Designing an antibody Fv against a DksA/TraR zinc finger protein

An arginine projects from a helical face of the target, with small and hydrophobic side chains beside it and acidic ones farther along. The target is a zinc finger DksA/TraR C4-type domain-containing protein from Sphingopyxis, possibly just one domain of it. Every structure and binding outcome here is a computed prediction, not a measurement.

Target sequence: MHNLSEIRAGLVARLDRLAAQVERLESQQRVPLDDDSGEQAIEREDDETIDAQQSAAAAEMKAVRLAIARLDAGHYGLCTACGIPIDAARLEAVPHAAHCIECEREFGGG

Starting Fv: VH: EVQLVESGGGLVQPGGSLRLSCAASGFTVSDDYMHWVRKAPGKGLEWVARILLEVGSIRYADSVKGRFTISADTSKNTAYLQMNSLRAEDTAVYYCSRDPITRFPGLDYWGQGTLVTVSS VL: DIQMTQSPSSLSASVGDRVTITCRASQDIGDELAWYQEKPGKAPKLLIYSDTSLESGVPSRFSGSRSGTDFTLTISSLQPEDFATYYCQQGFITRFTFGQGTKVEIK

Folding the sequences together gives this model.
Amino acid sequence: MHNLSEIRAGLVARLDRLAAQVERLESQQRVPLDDDSGEQAIEREDDETIDAQQSAAAAEMKAVRLAIARLDAGHYGLCTACGIPIDAARLEAVPHAAHCIECEREFGGG
Amino acid sequence: EVQLVESGGGLVQPGGSLRLSCAASGFTVSDDYMHWVRKAPGKGLEWVARILLEVGSIRYADSVKGRFTISADTSKNTAYLQMNSLRAEDTAVYYCSRDPITRFPGLDYWGQGTLVTVSS
Amino acid sequence: DIQMTQSPSSLSASVGDRVTITCRASQDIGDELAWYQEKPGKAPKLLIYSDTSLESGVPSRFSGSRSGTDFTLTISSLQPEDFATYYCQQGFITRFTFGQGTKVEIK
């Protein structure tokens, strides 16, 4: 069981790791496109994949920031949809989880 | 009340060095992102660097990477920008600013700025 | 880096006019956009964060909106103190970028 100070430090470290991931993806995008339309199409496809990876990282960064805000407000570990405590094993695996497993299934595709 | 006060600007020759300070009050510099942003004469705002001291996270703009070093000292509640190998294009008003980690991005408090002039 | 294309570069308007300033991102940045006001001789002031959230103490005549990668700052009824240069800024990724700025002049 981690105290709140340790949980917060882990969330902040996760935020930094995500930011570093985004920076690595940005450096891959800096190569100039050439005039060959075939190579431009290939580079555009790589750009779309990198954009999707950046968007996924940004969404997780937002979720981590919101988890830090909940922790600072004294609400860490409560489902934002129903208010019930989130299972400890779920928070250990996903420290930034905002929903209990029941509410998360309602947002899932299945 | 949150306040940020920059100091250390001045006139320096190309290739020279200068250290800027940003004294903070009303919050702890290690808890939020601290940024440096500059505004060159006749130009817009340009982000320079950021630090989150709590985890040692530092980022620089490409234009200053390898020449500038951002740091912070919690005992003095102060952020710093060490500027080496200065060039004429580094001439600007330099601002420090705070970016709360919980609602990033948003530079919510700014100092009044300190002028750096790089001229031979 | 993510390019932020801000328009117009300048505009003139009368007190009471509705003013809009547009900022276009070169890629999807979600809601990771802020707006700032800069007056001569003063530091920039945060107006809007997270594309639509009004900073504390900022008059309600300021508002932000988004359509895809197009972001708009609106001043619903221009006041004399609103003469300033306005900047958008993306913070989607680790290296921030600002738009070029829009100078609003009062007729």

Numbering runs sequentially along each chain rather than by an antibody scheme. Binder residues carry VH or VL, and the rest belong to the target. Each candidate is built on the working design, the best so far, and compared with it.

1. VH Y33 rests on target L15, VH E54 forms a salt bridge with R8, and VH V55 lies against V12. How do VH Y33I, E54W and V55M together affect the bound state? It is predicted to be greatly destabilised, and no reliable pose emerges. Losing a charge pair while reshaping hydrophobic contacts may be too much, but no single swap can be blamed.

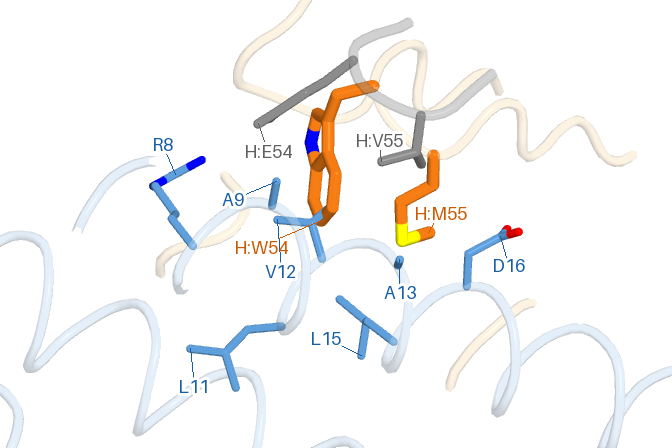
VH V55M and E54W are laid onto the earlier pose near target R8, V12 and D16, with old side chains gray, new ones orange and target residues blue. Here and below, any dashes link polar atoms that lie close in one sampled model; only those that persist from model to model count as bonds in the text.

2. VH Y33 touches L15, VH R59 pairs with D16 and E23, and VH P105 grazes R65. Do VH Y33W, R59L and P105L render the binder less effective? Yes, far less, by prediction. The Fv cannot be placed with confidence. Leucine cannot replace arginine's salt bridges, a plausible cost, though the other swaps may contribute.

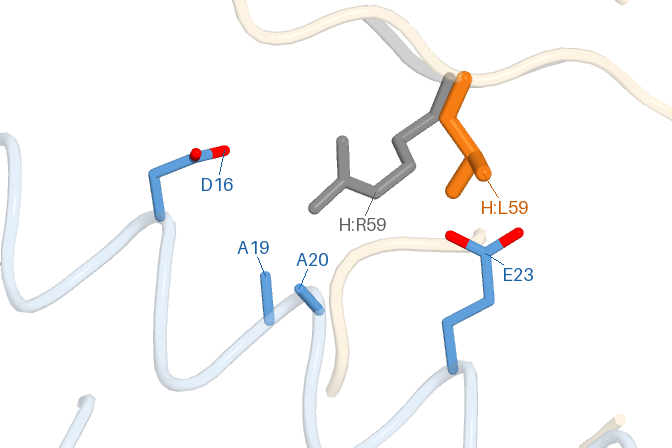
VH R59L is laid onto the earlier pose beside target D16, A19 and E23.

3. VH P100, in CDR-H3, has no lasting target contact. Does VH P100A strengthen binding? No, predicted binding gets weaker, and the pose becomes uncertain. Contacts do not explain this; in the present setting, proline may help shape the loop.

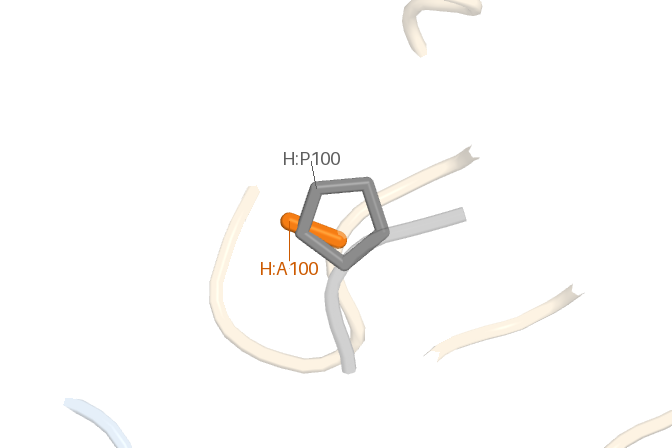
VH P100A is shown with no target residue close enough to draw.

4. VH F104 leans on R65 and hydrogen-bonds to it through the backbone. Does VH F104S improve binding? No, it is predicted to be roughly neutral, so the working design stands. Serine only brushes R65, while VL D1 gains a salt bridge with R30. The ring seems dispensable here, or its loss is offset.

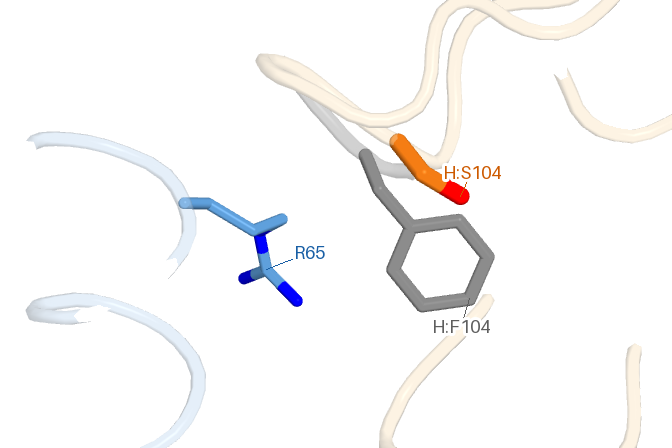
VH F104S is shown beside target R65.

5. VH S57 sits against D16 and hydrogen-bonds to it. VH S57Y: keep or toss? Toss; predicted binding worsens sharply, with no dependable pose. Tyrosine retains a hydroxyl but probably carries it too far out for this close approach.

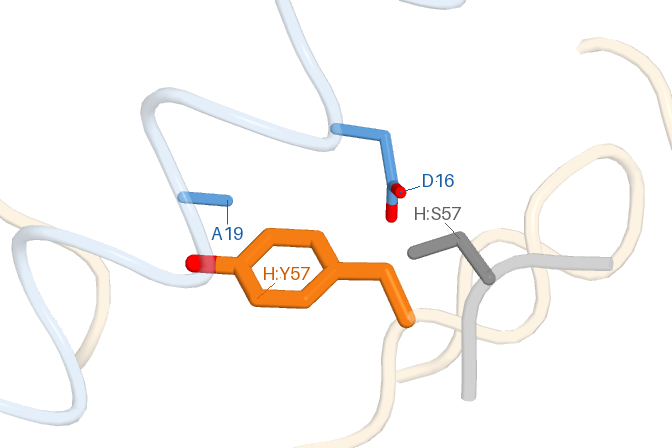
VH S57Y is shown with target D16 and A19.

6. VL R95 forms salt bridges with E23 and E26, though it also lies near the positive R30. Suppose we claim that VL R95S would impair recognition. True? True, and severely, in the prediction. No convincing pose remains. Attraction to the glutamates likely outweighs any repulsion from R30.

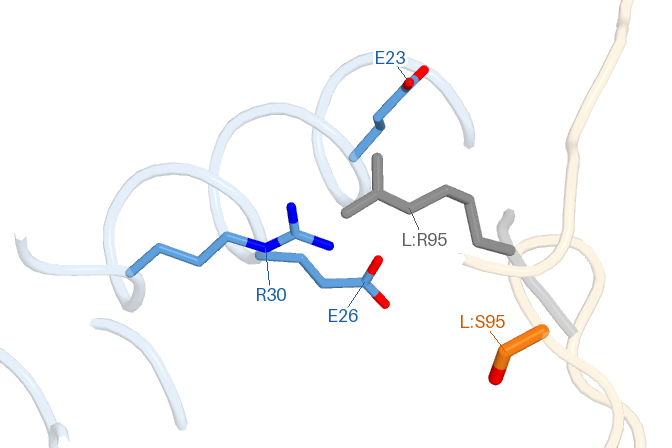
VL R95S is shown with target E23, E26 and R30.

7. Return to VH S57 and its hydrogen bond with D16. What does VH S57N do to the bound state? The modelled complex is destabilised, and its pose is in doubt. Asparagine can donate hydrogen bonds, so this result and the tyrosine one suggest that serine's small size matters too.

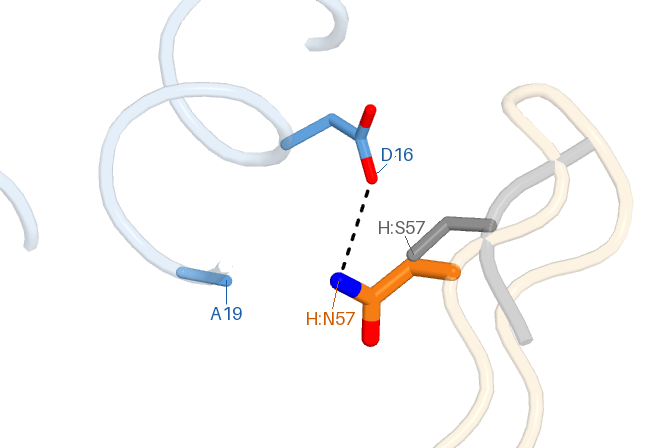
VH S57N is shown with target D16 and A19.

8. VH T102 nestles against I68 and A69. Does VH T102L make the binder less effective? Yes, much less, as computed, and no trustworthy pose is found. A hydrophobic patch might seem to invite leucine, but threonine's compact shape or its hydroxyl may matter more.

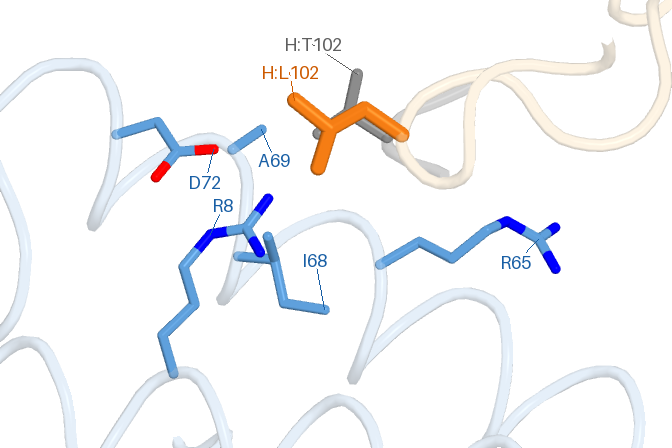
VH T102L is shown near target I68, A69 and D72.

9. VL Q27, in CDR-L1, hydrogen-bonds to Q54. Does VL Q27R strengthen binding? Yes, predicted binding is much stronger, and this becomes the working design. Arginine keeps the Q54 bond, adds a hydrogen bond to Q29 and forms a salt bridge with D51. Its reach and positive charge appear well suited to this polar, acidic patch. Elsewhere VH F104 settles against K62 and VL R95 against E23, while VH S57 loses its packing on D16.

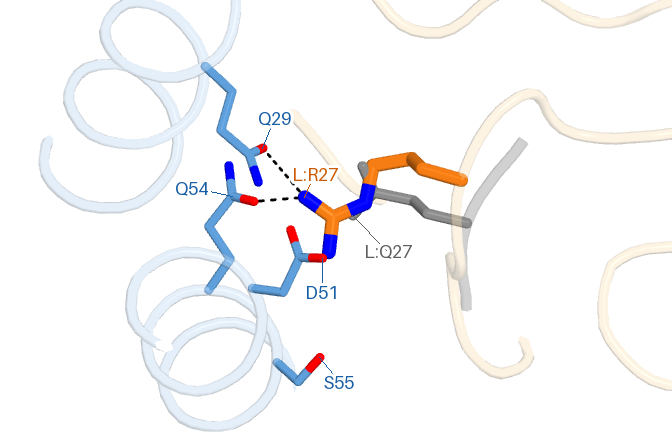
VL Q27R is shown with target Q29, D51 and Q54.

10. VH V55 now touches V12 and D16. Does VH V55Y improve binding? No, predicted binding is far worse. Tyrosine keeps V12 but trades D16 for A13, and VL R95 no longer packs against E23. The longer side chain may disturb how the Fv sits on the helix.

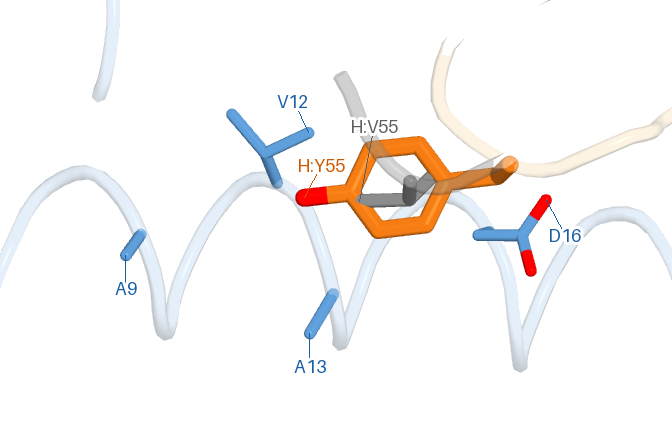
VH V55Y is shown with target V12, A13 and D16.

11. VH D99 forms a salt bridge with R65. VH D99E: keep or toss? Keep; predicted binding improves, and the working design takes the swap. The bridge survives, the VH I101 backbone gains a hydrogen bond to R65, and VH R59 engages A19. VL D1 leaves E26, losing both a backbone hydrogen bond and a like-charge encounter, and VL R95 loses its packing on E23. Glutamate's extra methylene may preserve the charge pair while letting the Fv seat better.

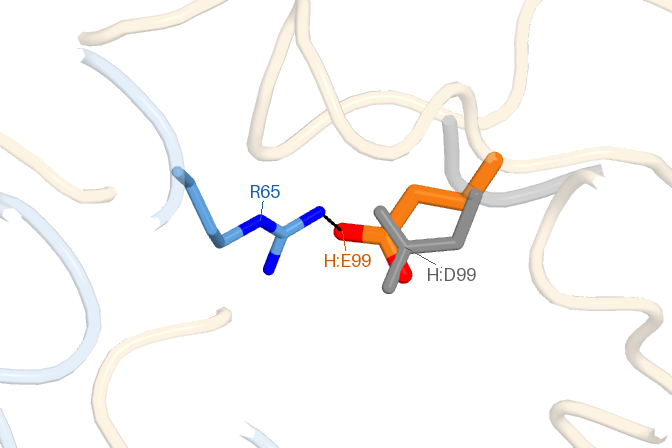
VH D99E is shown beside target R65.

12. VH R59 contacts A19 and pairs with E23, VH I101 touches I68 and bonds to R65 through its backbone, and VL F92 covers S55 and A58. Is it true that VH R59K, VH I101Q and VL F92M would impair recognition? True; the prediction is far poorer and gives no firm pose. A smaller charged group, a polar residue against I68 and a lost aromatic ring could each be responsible.

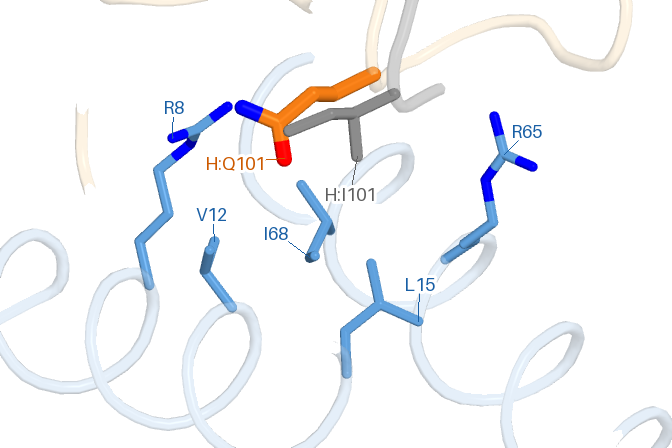
VH I101Q is shown among target V12, L15, R65 and I68.

13. VH T102 still rests on I68 and A69. How does VH T102I affect the bound state? It is predicted to be strongly destabilised. Isoleucine touches the same residues, so the contacts offer no explanation. It shares threonine's branching, which points to added bulk or the missing hydroxyl, as with leucine.

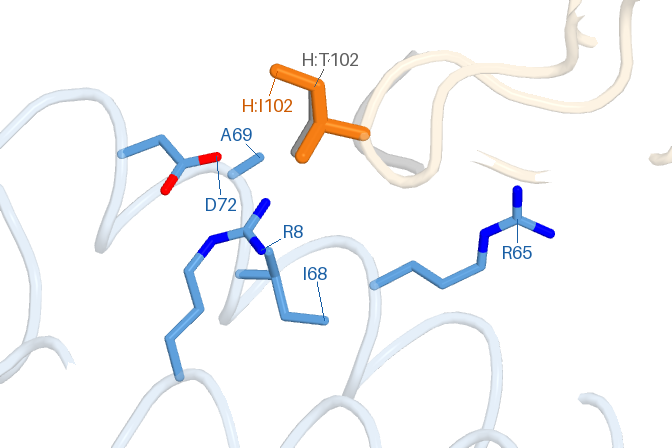
VH T102I is shown near target I68, A69 and D72.

14. VL T94 lies against A19 and V22. Does VL T94S render the binder less effective? No, it is predicted to be about equally effective, and the working design keeps threonine. Serine only skims V22 and E23, and VL D1 drifts back toward the like-charged E26. Threonine's methyl group apparently adds little.

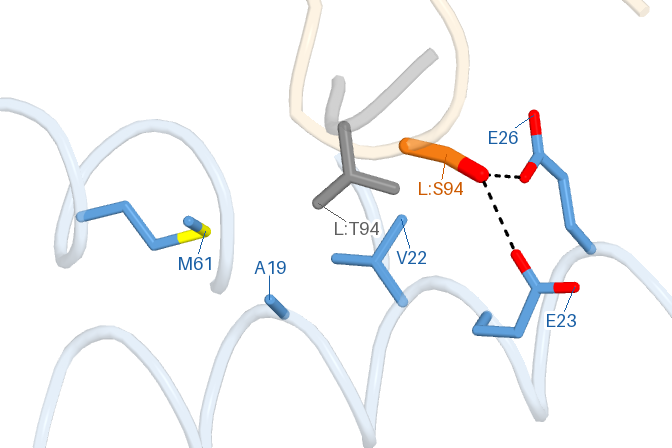
VL T94S is shown with target A19, V22 and E23.

15. VH L52 makes only glancing contact with V12. Does VH L52S strengthen binding? No, predicted binding is far weaker. Serine has no steady target contact, VH S57 loses its bond to D16, and both VH R59 and VL T94 stop packing on A19. Leucine probably braces CDR-H2 and its neighbours, a role its light touch on the target conceals.

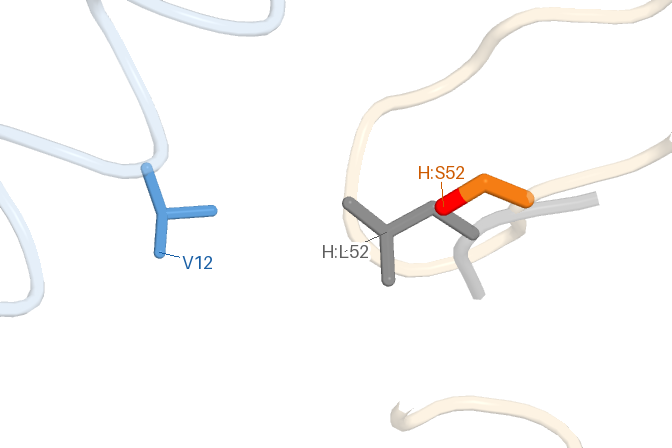
VH L52S is shown near target V12.

16. Consider again VH T102, against I68 and A69. Does VH T102D improve binding? No, it makes predicted binding worse. Aspartate keeps A69, loses I68 and brings its negative charge near D72, which likely repels it. VH R59 also leaves A19, and VL T94 leaves V22. Neither added hydrophobic bulk nor an acid matches threonine here.

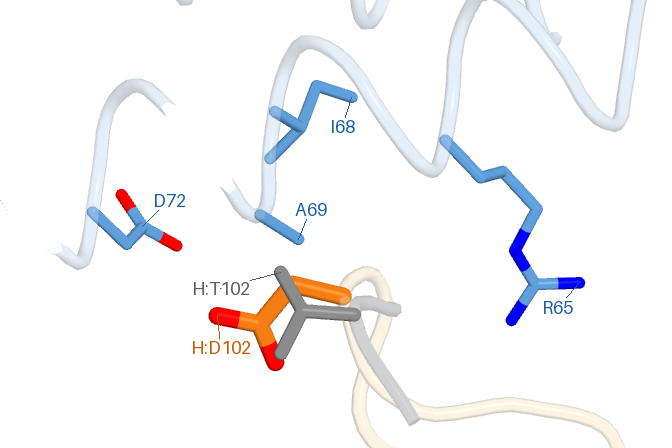
VH T102D is shown with target I68, A69 and D72.

17. VH I101 contacts I68 and R65, VH F104 spans K62, R65 and L66, and VL I93 touches V22 and E26. VH I101F, VH F104Y and VL I93V: keep or toss? Toss; predicted binding worsens. VH F101 reaches L15, R65 and I68 but lacks the backbone bond, VH Y104 leaves R65, and VL V93 trades E26 for A58 and M61. VH T102 comes away from I68 and A69. Larger rings may displace CDR-H3, though the swaps cannot be judged separately.

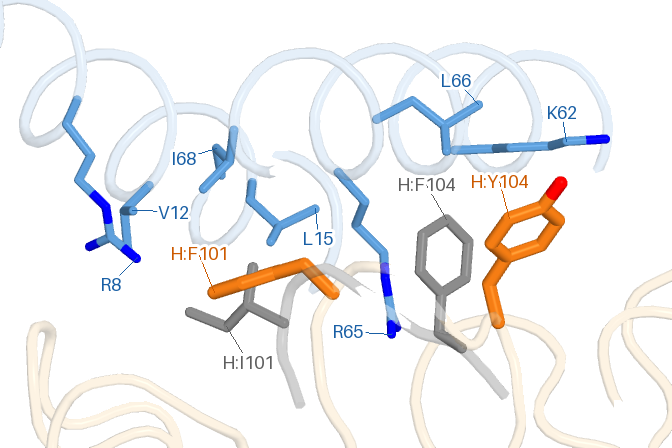
VH I101F and F104Y are shown near target L15, K62, R65, L66 and I68.

18. VH P100 now bonds to R65 through its backbone, VL G91 has no steady target contact, and VL T94 touches A19 and V22. Would VH P100A, VL G91T and VL T94S impair recognition? No, predicted recognition improves, and all three enter the working design. VH A100 keeps the backbone bond, VL T91 stays off the target, and VL S94 hydrogen-bonds to E23. VH I101 gains V12 but loses its R65 bond, VH R103 and P105 engage R65, and VH R59 leaves A19. VH P100A alone did worse on the starting design and VL T94S alone was neutral, so the gain may reflect VL G91T, the combination or the changed background.

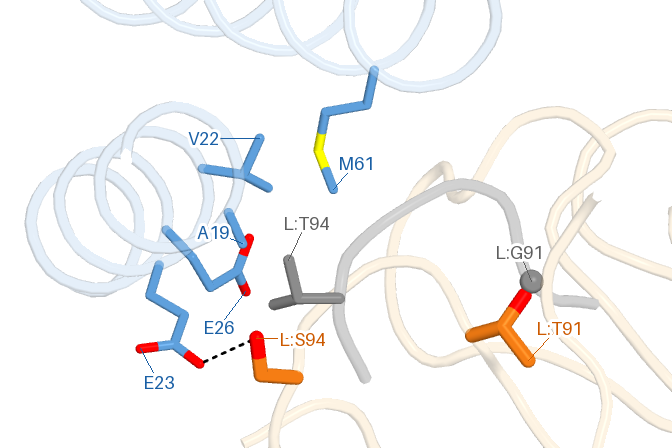
VL T94S and G91T are shown near target A19, V22, E23 and E26.

That candidate is the best overall, carrying VH D99E and P100A with VL Q27R, G91T and T94S. It is predicted to bind far better than the start, with a confidently modelled interface.

Final Fv: VH: EVQLVESGGGLVQPGGSLRLSCAASGFTVSDDYMHWVRKAPGKGLEWVARILLEVGSIRYADSVKGRFTISADTSKNTAYLQMNSLRAEDTAVYYCSREAITRFPGLDYWGQGTLVTVSS VL: DIQMTQSPSSLSASVGDRVTITCRASRDIGDELAWYQEKPGKAPKLLIYSDTSLESGVPSRFSGSRSGTDFTLTISSLQPEDFATYYCQQTFISRFTFGQGTKVEIK

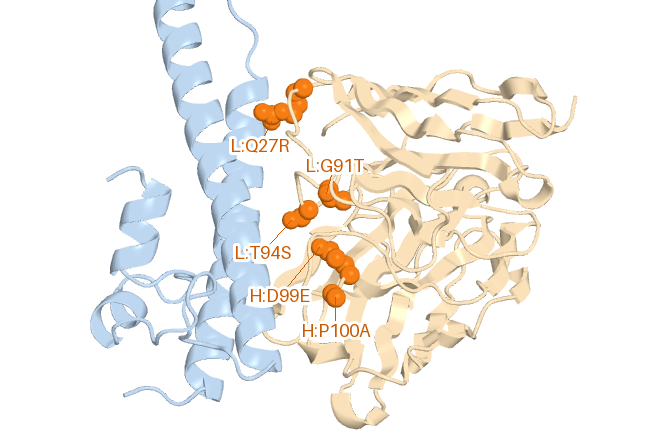
The final complex shows the target in pale blue, the binder in pale orange and side chains that differ from the start as orange spheres.

What does this target want? The predictions favor surrounding R65 with CDR-H3, using glutamate at VH 99 and backbone hydrogen bonds from VH 100 and 103. They favor arginine at VL 27 for E26, Q29, D51 and Q54, and retaining it at VH 59, opposite E23. Arginine at VL 95 also seems worth keeping, although its early salt bridges are not evident in the final model. VH E54 and VL D31 supply acids for R8 and K62, while serines at VH 57 and VL 94 offer hydroxyls to D16 and E23.

For the surface formed by V12, L15, I68 and A69, the predictions favor modest side chains: VH V55, I101 and T102, with VH L52 in apparent support. VL F92 covers V22, Q54 and A58. They argue against enlarging VH 55, 57 or 102, shrinking VH 52 to serine, placing an acid beside D72, or stripping positive charge from residues that face the target's glutamates.